The target is a thioredoxin family protein from Peptococcus simiae: METVAFSEDYLEGTVLLFFAGEDCGLCNGMRMKTERVLADRDLRLMEVDLAAVPQLRGTFGVFSFPTLLLLQDGRELVRTAGFFDFGPLEKTLDALGL

The starting binder is a nanobody, numbered sequentially along its chain: QVQLVESGGGLVQAGGSLRLSCTASGRTSDINNSAWFRQAPGKEREFLATVNFYFDITYYMDSVKGRFTISRDKGKNTVYLQMDSLKPEDTAVYYCTAVQLRRSLKWYWGQGTQVTVSS

Nothing here is measured; all structures and binding effects are computational predictions.

## Candidate 1: position 99

Computed against the starting design, p.Val99Asp is strongly negative for binding. The binder's Val99, in CDR3, only grazes target Gln55 and Thr59, and the variant has no reliable docked position. In these surroundings, a charge may be hard to accommodate. The substitution is dropped.

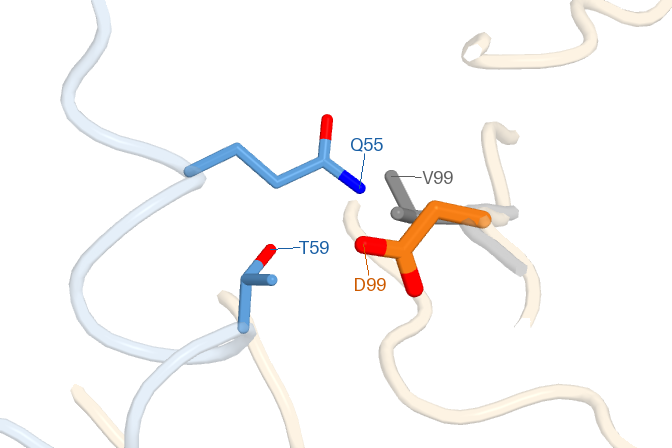
p.Val99Asp is overlaid on the earlier pose near Gln55 and Thr59, with the old side chain gray, the new one orange and target residues blue. In every panel, a dashed line is a polar contact in that particular model; some don't hold up in repeat predictions, and the text doesn't count them.

## Candidate 2: position 52

The p.Asn52Leu variant is predicted to be a far worse binder than the starting design. In CDR2, Asn52 rests against target Gly58 and hydrogen-bonds to its backbone. Leucine is similar in size but cannot make that bond, which may explain why no convincing complex emerges.

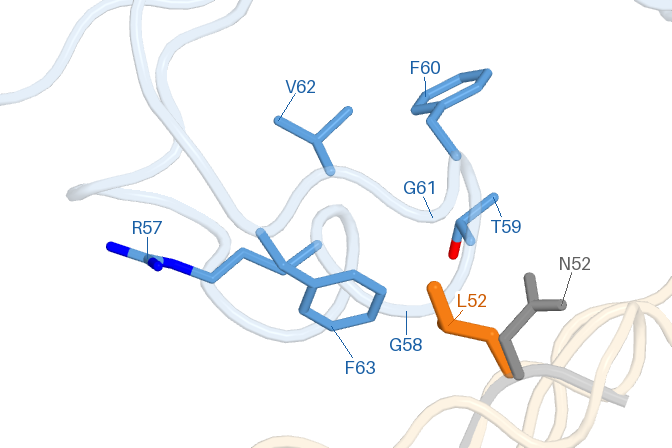
p.Asn52Leu is overlaid on the earlier pose beside target residues Arg57 to Phe63.

## Candidate 3: all three CDRs

The predicted verdict on p.Asn33Leu/p.Ala35Gly/p.Ile57Val/p.Arg102Tyr is reduced binding. Beforehand, Asn33 hydrogen-bonds to target Thr59, Ala35 meets target Gln55, Ile57 lies against target Phe63, and Arg102 is peripheral. The variant's placement is uncertain, and no single substitution can be blamed. The starting design stays.

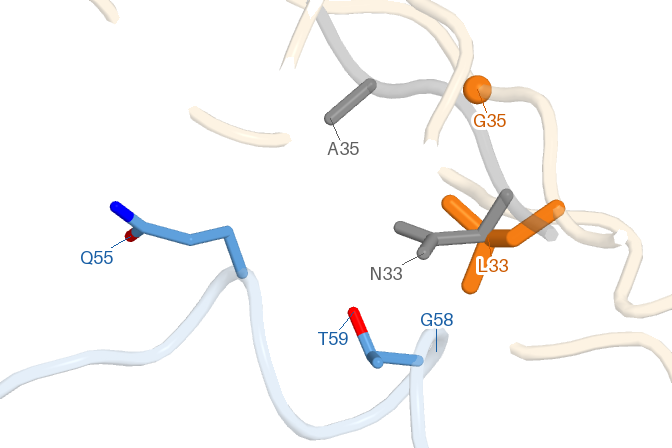
p.Asn33Leu/p.Ala35Gly is shown with target Gln55, Gly58 and Thr59.

## Candidate 4: position 57

Carrying p.Ile57Glu, the binder is predicted to bind better than the starting design. Both residues lean on target Phe63, so the contacts do not explain the gain. Glutamate's methylene groups may cover the ring while its charge faces water. This becomes the best design so far.

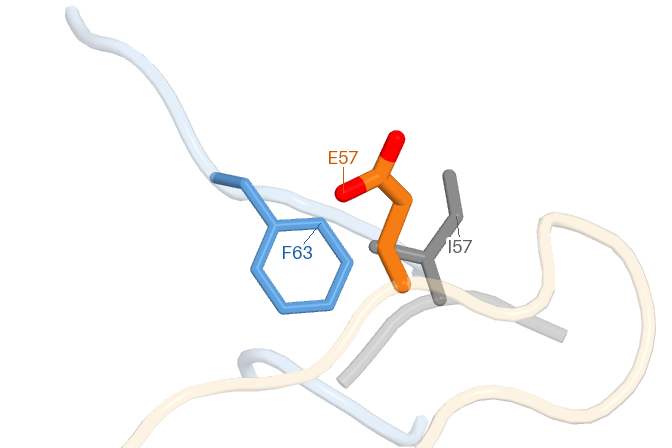
p.Ile57Glu is shown beside target Phe63.

## Candidate 5: position 52

If p.Asn52Met is made, binding is expected to be much poorer. Asn52 now sits against target Gly58, Gly61 and Phe63, still bonded to the Gly58 backbone. Flexible methionine, like leucine, yields no dependable pose, suggesting that hydrophobic contact cannot replace the amide. Asn52 stays.

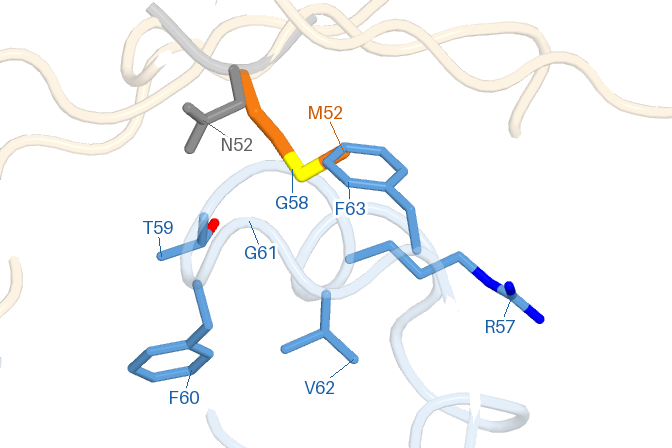
p.Asn52Met is overlaid on the earlier pose near target Gly58, Gly61 and Phe63.

## Candidate 6: position 59

Modelling flags p.Tyr59Glu as probably far looser than the best design so far. The binder's Tyr59, in CDR2, lies against target Arg57 and Phe63. Glutamate could in principle pair with the arginine, but the variant finds no settled position, perhaps for want of the broad aromatic surface.

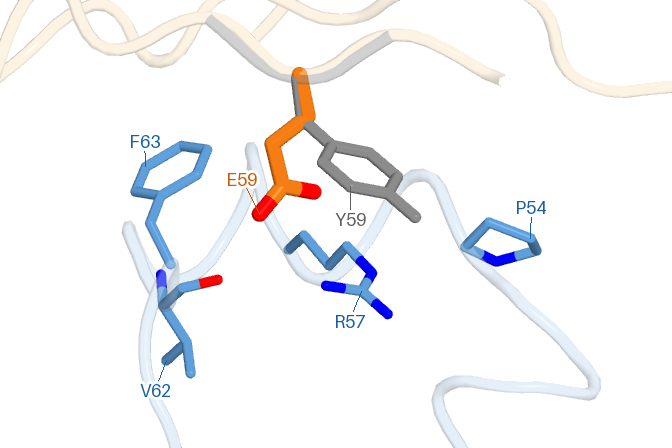
p.Tyr59Glu is overlaid on the earlier pose near target Pro54, Arg57 and Phe63.

## Candidate 7: CDR2 and CDR3

Computed against the best design so far, p.Thr58Ile/p.Tyr59Asn/p.Arg103Gly/p.Ser104His is strongly negative for binding. The binder's Thr58 and Ser104 have marginal contacts, whereas Arg103 pairs its backbone with target Leu11 and Glu12. No trustworthy complex results. Losing Tyr59 or loosening CDR3 with glycine could each contribute.

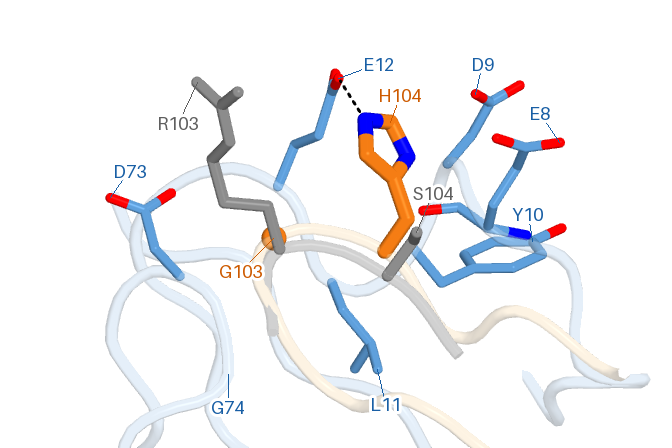
p.Arg103Gly/p.Ser104His is shown with target Glu8 to Glu12, Asp73 and Gly74.

## Candidate 8: CDR1 and CDR2

The p.Asn33Gln/p.Thr50His/p.Glu57Trp/p.Thr58Tyr variant is predicted to be a far worse binder. Asn33 and Thr50 lie against target Gly58, whose lack of a side chain lets the binder approach closely. Every replacement is larger, so crowding may explain the unresolved docking, though the substitutions cannot be separated.

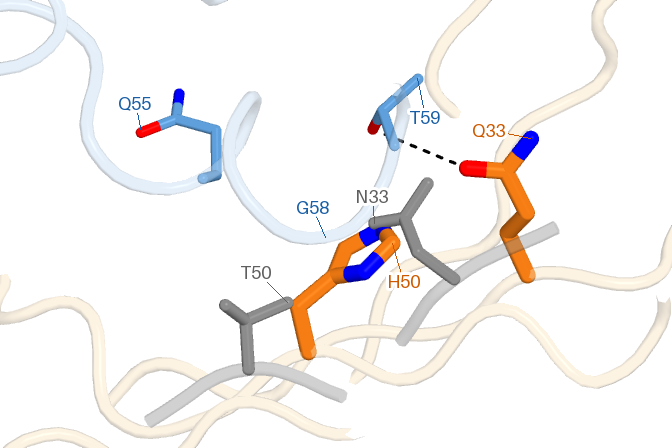
p.Asn33Gln/p.Thr50His is shown with target Gln55, Gly58 and Thr59.

## Candidate 9: position 97

The predicted verdict on p.Thr97Asn is reduced binding. Thr97, at the base of CDR3, hydrogen-bonds to target Gln55, while asparagine makes no lasting contact. Ala35 also loses target Gln55, and Trp107 loses target Val53. Polarity alone appears insufficient without suitable geometry, and Thr97 stays.

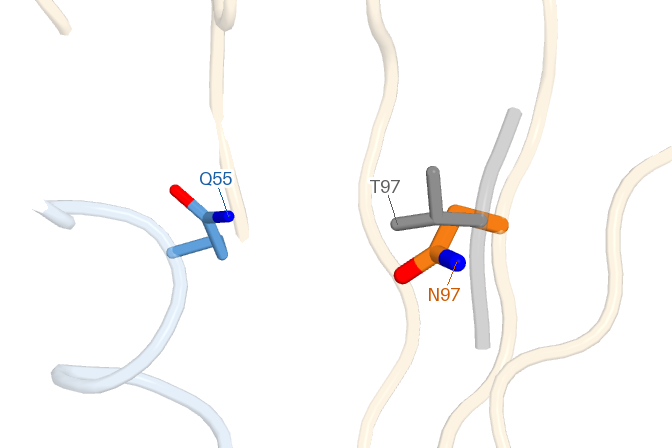
p.Thr97Asn is shown beside target Gln55.

## Candidate 10: position 107

Carrying p.Trp107Ile, the binder is predicted to bind far worse than the best design so far. Trp107, in CDR3, covers target Val53 and Gln55, and the variant cannot be placed reliably. In this version of the binder, the smaller side chain may leave that patch poorly filled.

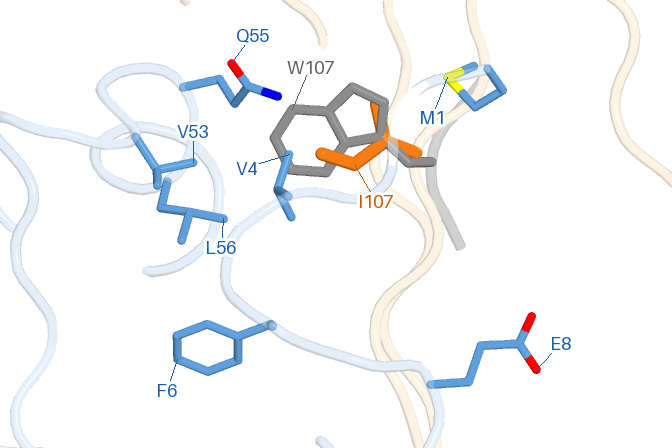
p.Trp107Ile is shown with target residues including Val53, Gln55 and Leu56.

## Candidate 11: position 102

If p.Arg102Gly is made, binding is expected to be better. Both residues form a backbone-to-backbone hydrogen bond with target Gly74, which needs no side chain. The contacts leave the gain unexplained, although glycine may let CDR3 bend more comfortably. This becomes the best design so far.

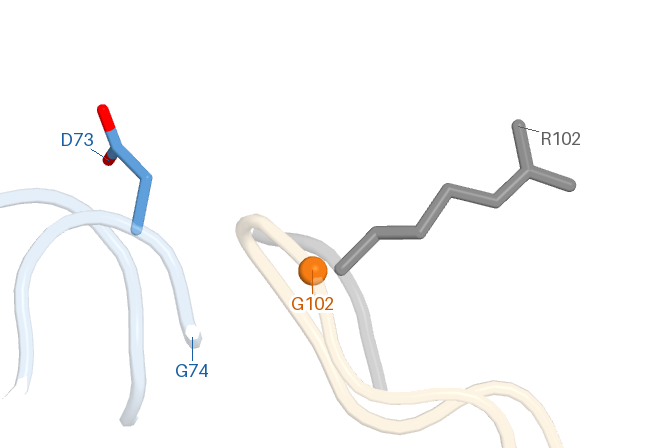
p.Arg102Gly is shown with target Asp73 and Gly74.

## Candidate 12: all three CDRs

Modelling flags p.Asn33Gly/p.Tyr54Asn/p.Val99Asp/p.Trp107Thr as probably tighter than the best design so far, and all four are carried forward. Asp99 hydrogen-bonds to target Thr59, while Gly33 gives up the bond that Asn33 made there. Position 54 has no persistent contact either way. Thr107 relinquishes tryptophan's contacts with target Val53, Gln55 and Leu56, and the binder's Leu105 shifts from target Leu11 toward Glu8.

On its own, p.Val99Asp fares very badly in candidate 1, so context evidently matters. Removing Asn33 may free room for aspartate beside target Thr59, but no variant isolates that effect.

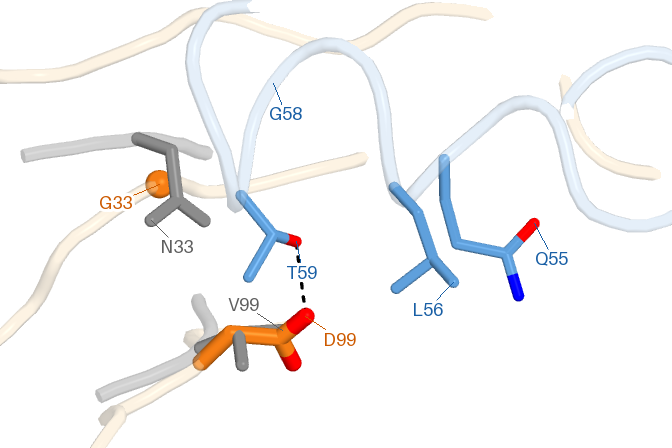
p.Asn33Gly/p.Val99Asp is shown with target Gln55, Leu56, Gly58 and Thr59.

## Candidate 13: position 105

Computed against the best design so far, p.Leu105Ala is negative for binding. Leu105 rests on target Glu8 and pairs with its backbone, whereas alanine contacts target Phe6 instead. The binder's Phe55 also loses target Gly61 and Arg79. Leucine's shape may help seat CDR3, and it stays.

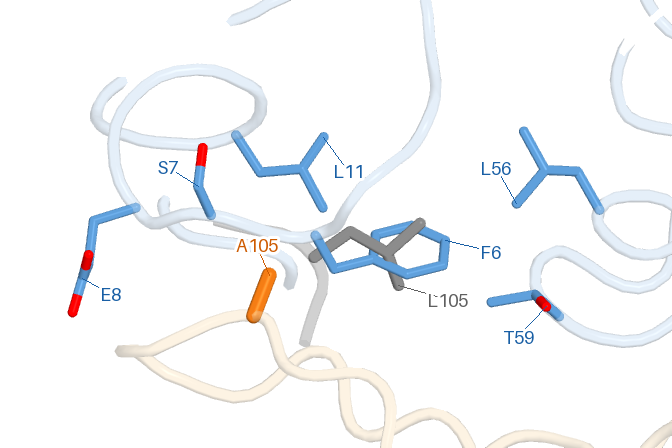
p.Leu105Ala is shown with target residues including Phe6, Glu8 and Leu11.

## Candidate 14: position 103

The p.Arg103Met variant is predicted to be about as good a binder as the best design so far. Methionine loses the salt bridge to target Glu12 and the backbone bond to Leu11, but keeps the Glu12 backbone bond and contact with Glu12 and Asp73. The charge therefore seems dispensable. With no gain, Arg103 stays.

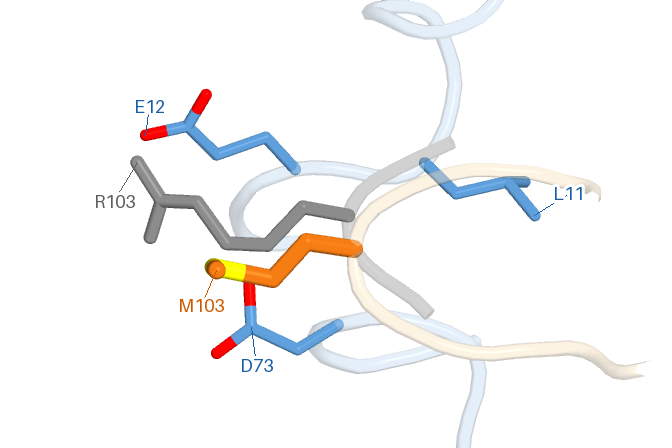
p.Arg103Met is shown with target Leu11, Glu12 and Asp73.

## Candidate 15: position 105

The predicted verdict on p.Leu105Phe is reduced binding. Phenylalanine keeps the backbone bond to target Glu8 but settles against target Leu11 and Leu56. Although Thr50 gains a bond to the target's Gln55 backbone, Arg103 loses its bond to Leu11, and Phe55 leaves target Gly61 and Arg79. Taken with alanine, this suggests that fit matters more than hydrophobic bulk. Leu105 stays.

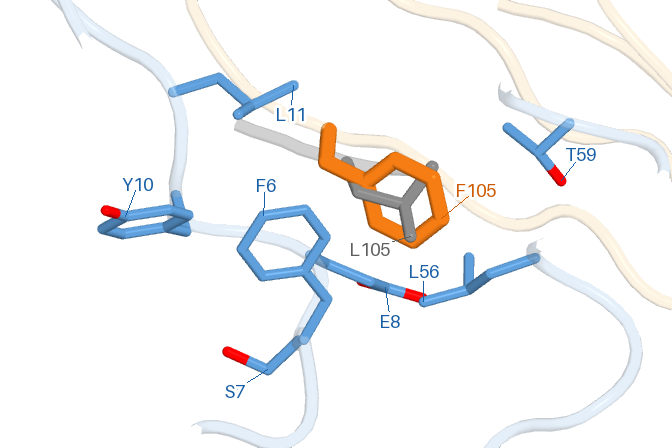
p.Leu105Phe is shown with target residues including Glu8, Leu11 and Leu56.

## Candidate 16: CDR1 and CDR2

Carrying p.Asn32Leu/p.Phe55Leu/p.Thr58Ser/p.Tyr59Asp, the binder is predicted to bind worse. Leu32 gains contact with target Thr59, Ser58 remains marginal, and Asp59 forms a salt bridge with target Arg57. However, Asp59 lacks tyrosine's reach to target Pro54, Leu55 only brushes target Gly61 and Phe63, and Leu101 loses target Thr59 and Phe60. The lost packing may outweigh the new ion pair, and the set is dropped.

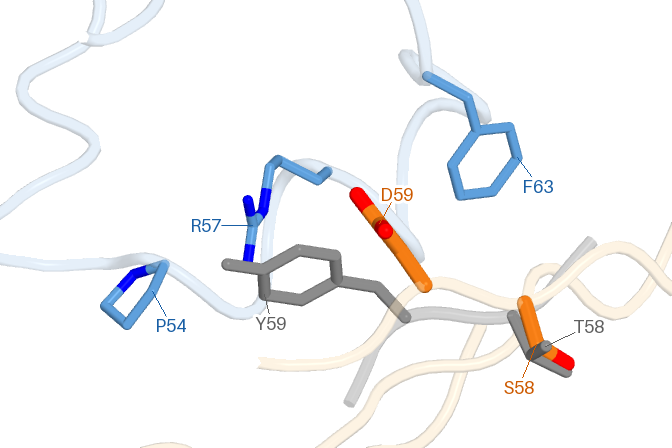
p.Thr58Ser/p.Tyr59Asp is shown with target Pro54, Arg57 and Phe63.

## Candidate 17: all three CDRs

If p.Gly33Arg/p.Asn52Thr/p.Glu57Lys/p.Ser104Lys is made, binding is expected to be much poorer. The set puts a long side chain near target Gly58 and Thr59, removes the Asn52 amide, reverses the charge beside target Phe63 and adds another near target Glu8. No credible pose remains, and the cause could lie with any of them.

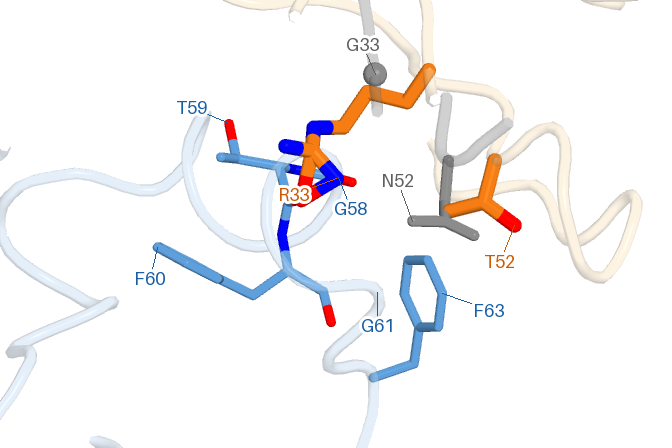
p.Gly33Arg/p.Asn52Thr is shown with target Gly58 to Gly61 and Phe63.

## Candidate 18: position 33

Modelling flags p.Gly33Ser as probably indistinguishable from the best design so far. Serine rests on target Gly58, which glycine only skims. Elsewhere, Met61 gains target Pro54 and Leu105 gains target Thr59, while Thr50 loses target Gln55 and Phe55 loses target Gly61 and Arg79. A small side chain seems tolerated, but Gly33 stays.

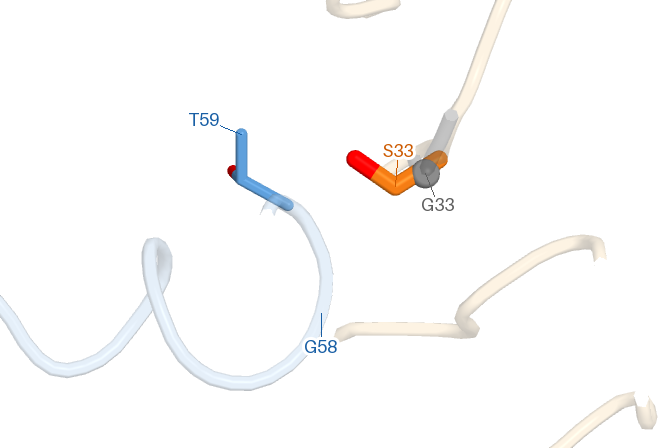
p.Gly33Ser is shown with target Gly58 and Thr59.

## The design and the target's preferences

The overall best is candidate 12, which carries p.Asn33Gly/p.Tyr54Asn/p.Ile57Glu/p.Val99Asp/p.Arg102Gly/p.Trp107Thr and is predicted to bind far better than the start, with a confidently modelled interface: QVQLVESGGGLVQAGGSLRLSCTASGRTSDINGSAWFRQAPGKEREFLATVNFNFDETYYMDSVKGRFTISRDKGKNTVYLQMDSLKPEDTAVYYCTADQLGRSLKTYWGQGTQVTVSS

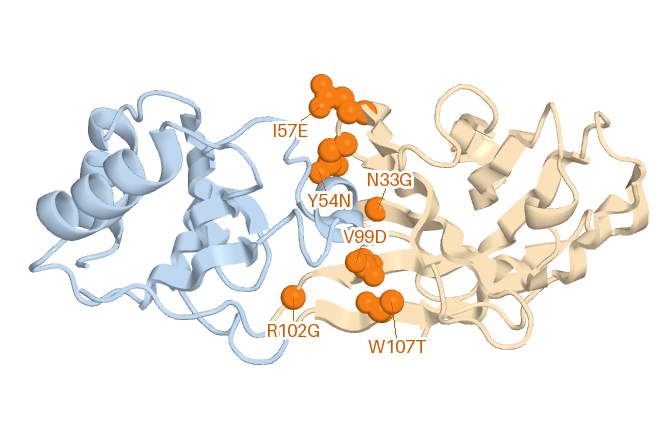
The whole final complex shows the target in pale blue, the binder in pale orange and side chains that differ from the start as orange spheres.

The predictions favor a close fit around the target's helix from Pro54 to Phe60 and the loop after it. The binder's framework residues Phe37 and Phe47 cover target Gln55. In CDR2, the models prefer asparagine at 52 for the target's Gly58 backbone, tyrosine at 59 across target Pro54, Arg57 and Phe63, and glutamate over isoleucine at 57. Target Thr59 takes a hydrogen bond from Asp99, which is favored only alongside other substitutions, including a small residue at 33.

In CDR3, Leu101 covers target Thr59 and Phe60, while backbone bonds reach target Gly74, Leu11, Glu12 and Glu8. Here the predictions favor glycine at 102, threonine over asparagine at 97 and leucine at 105, and they accept arginine or methionine at 103. They argue against hydrophobic replacements for Asn52, trading Tyr59 for a charge, and probably added bulk near target Gly58.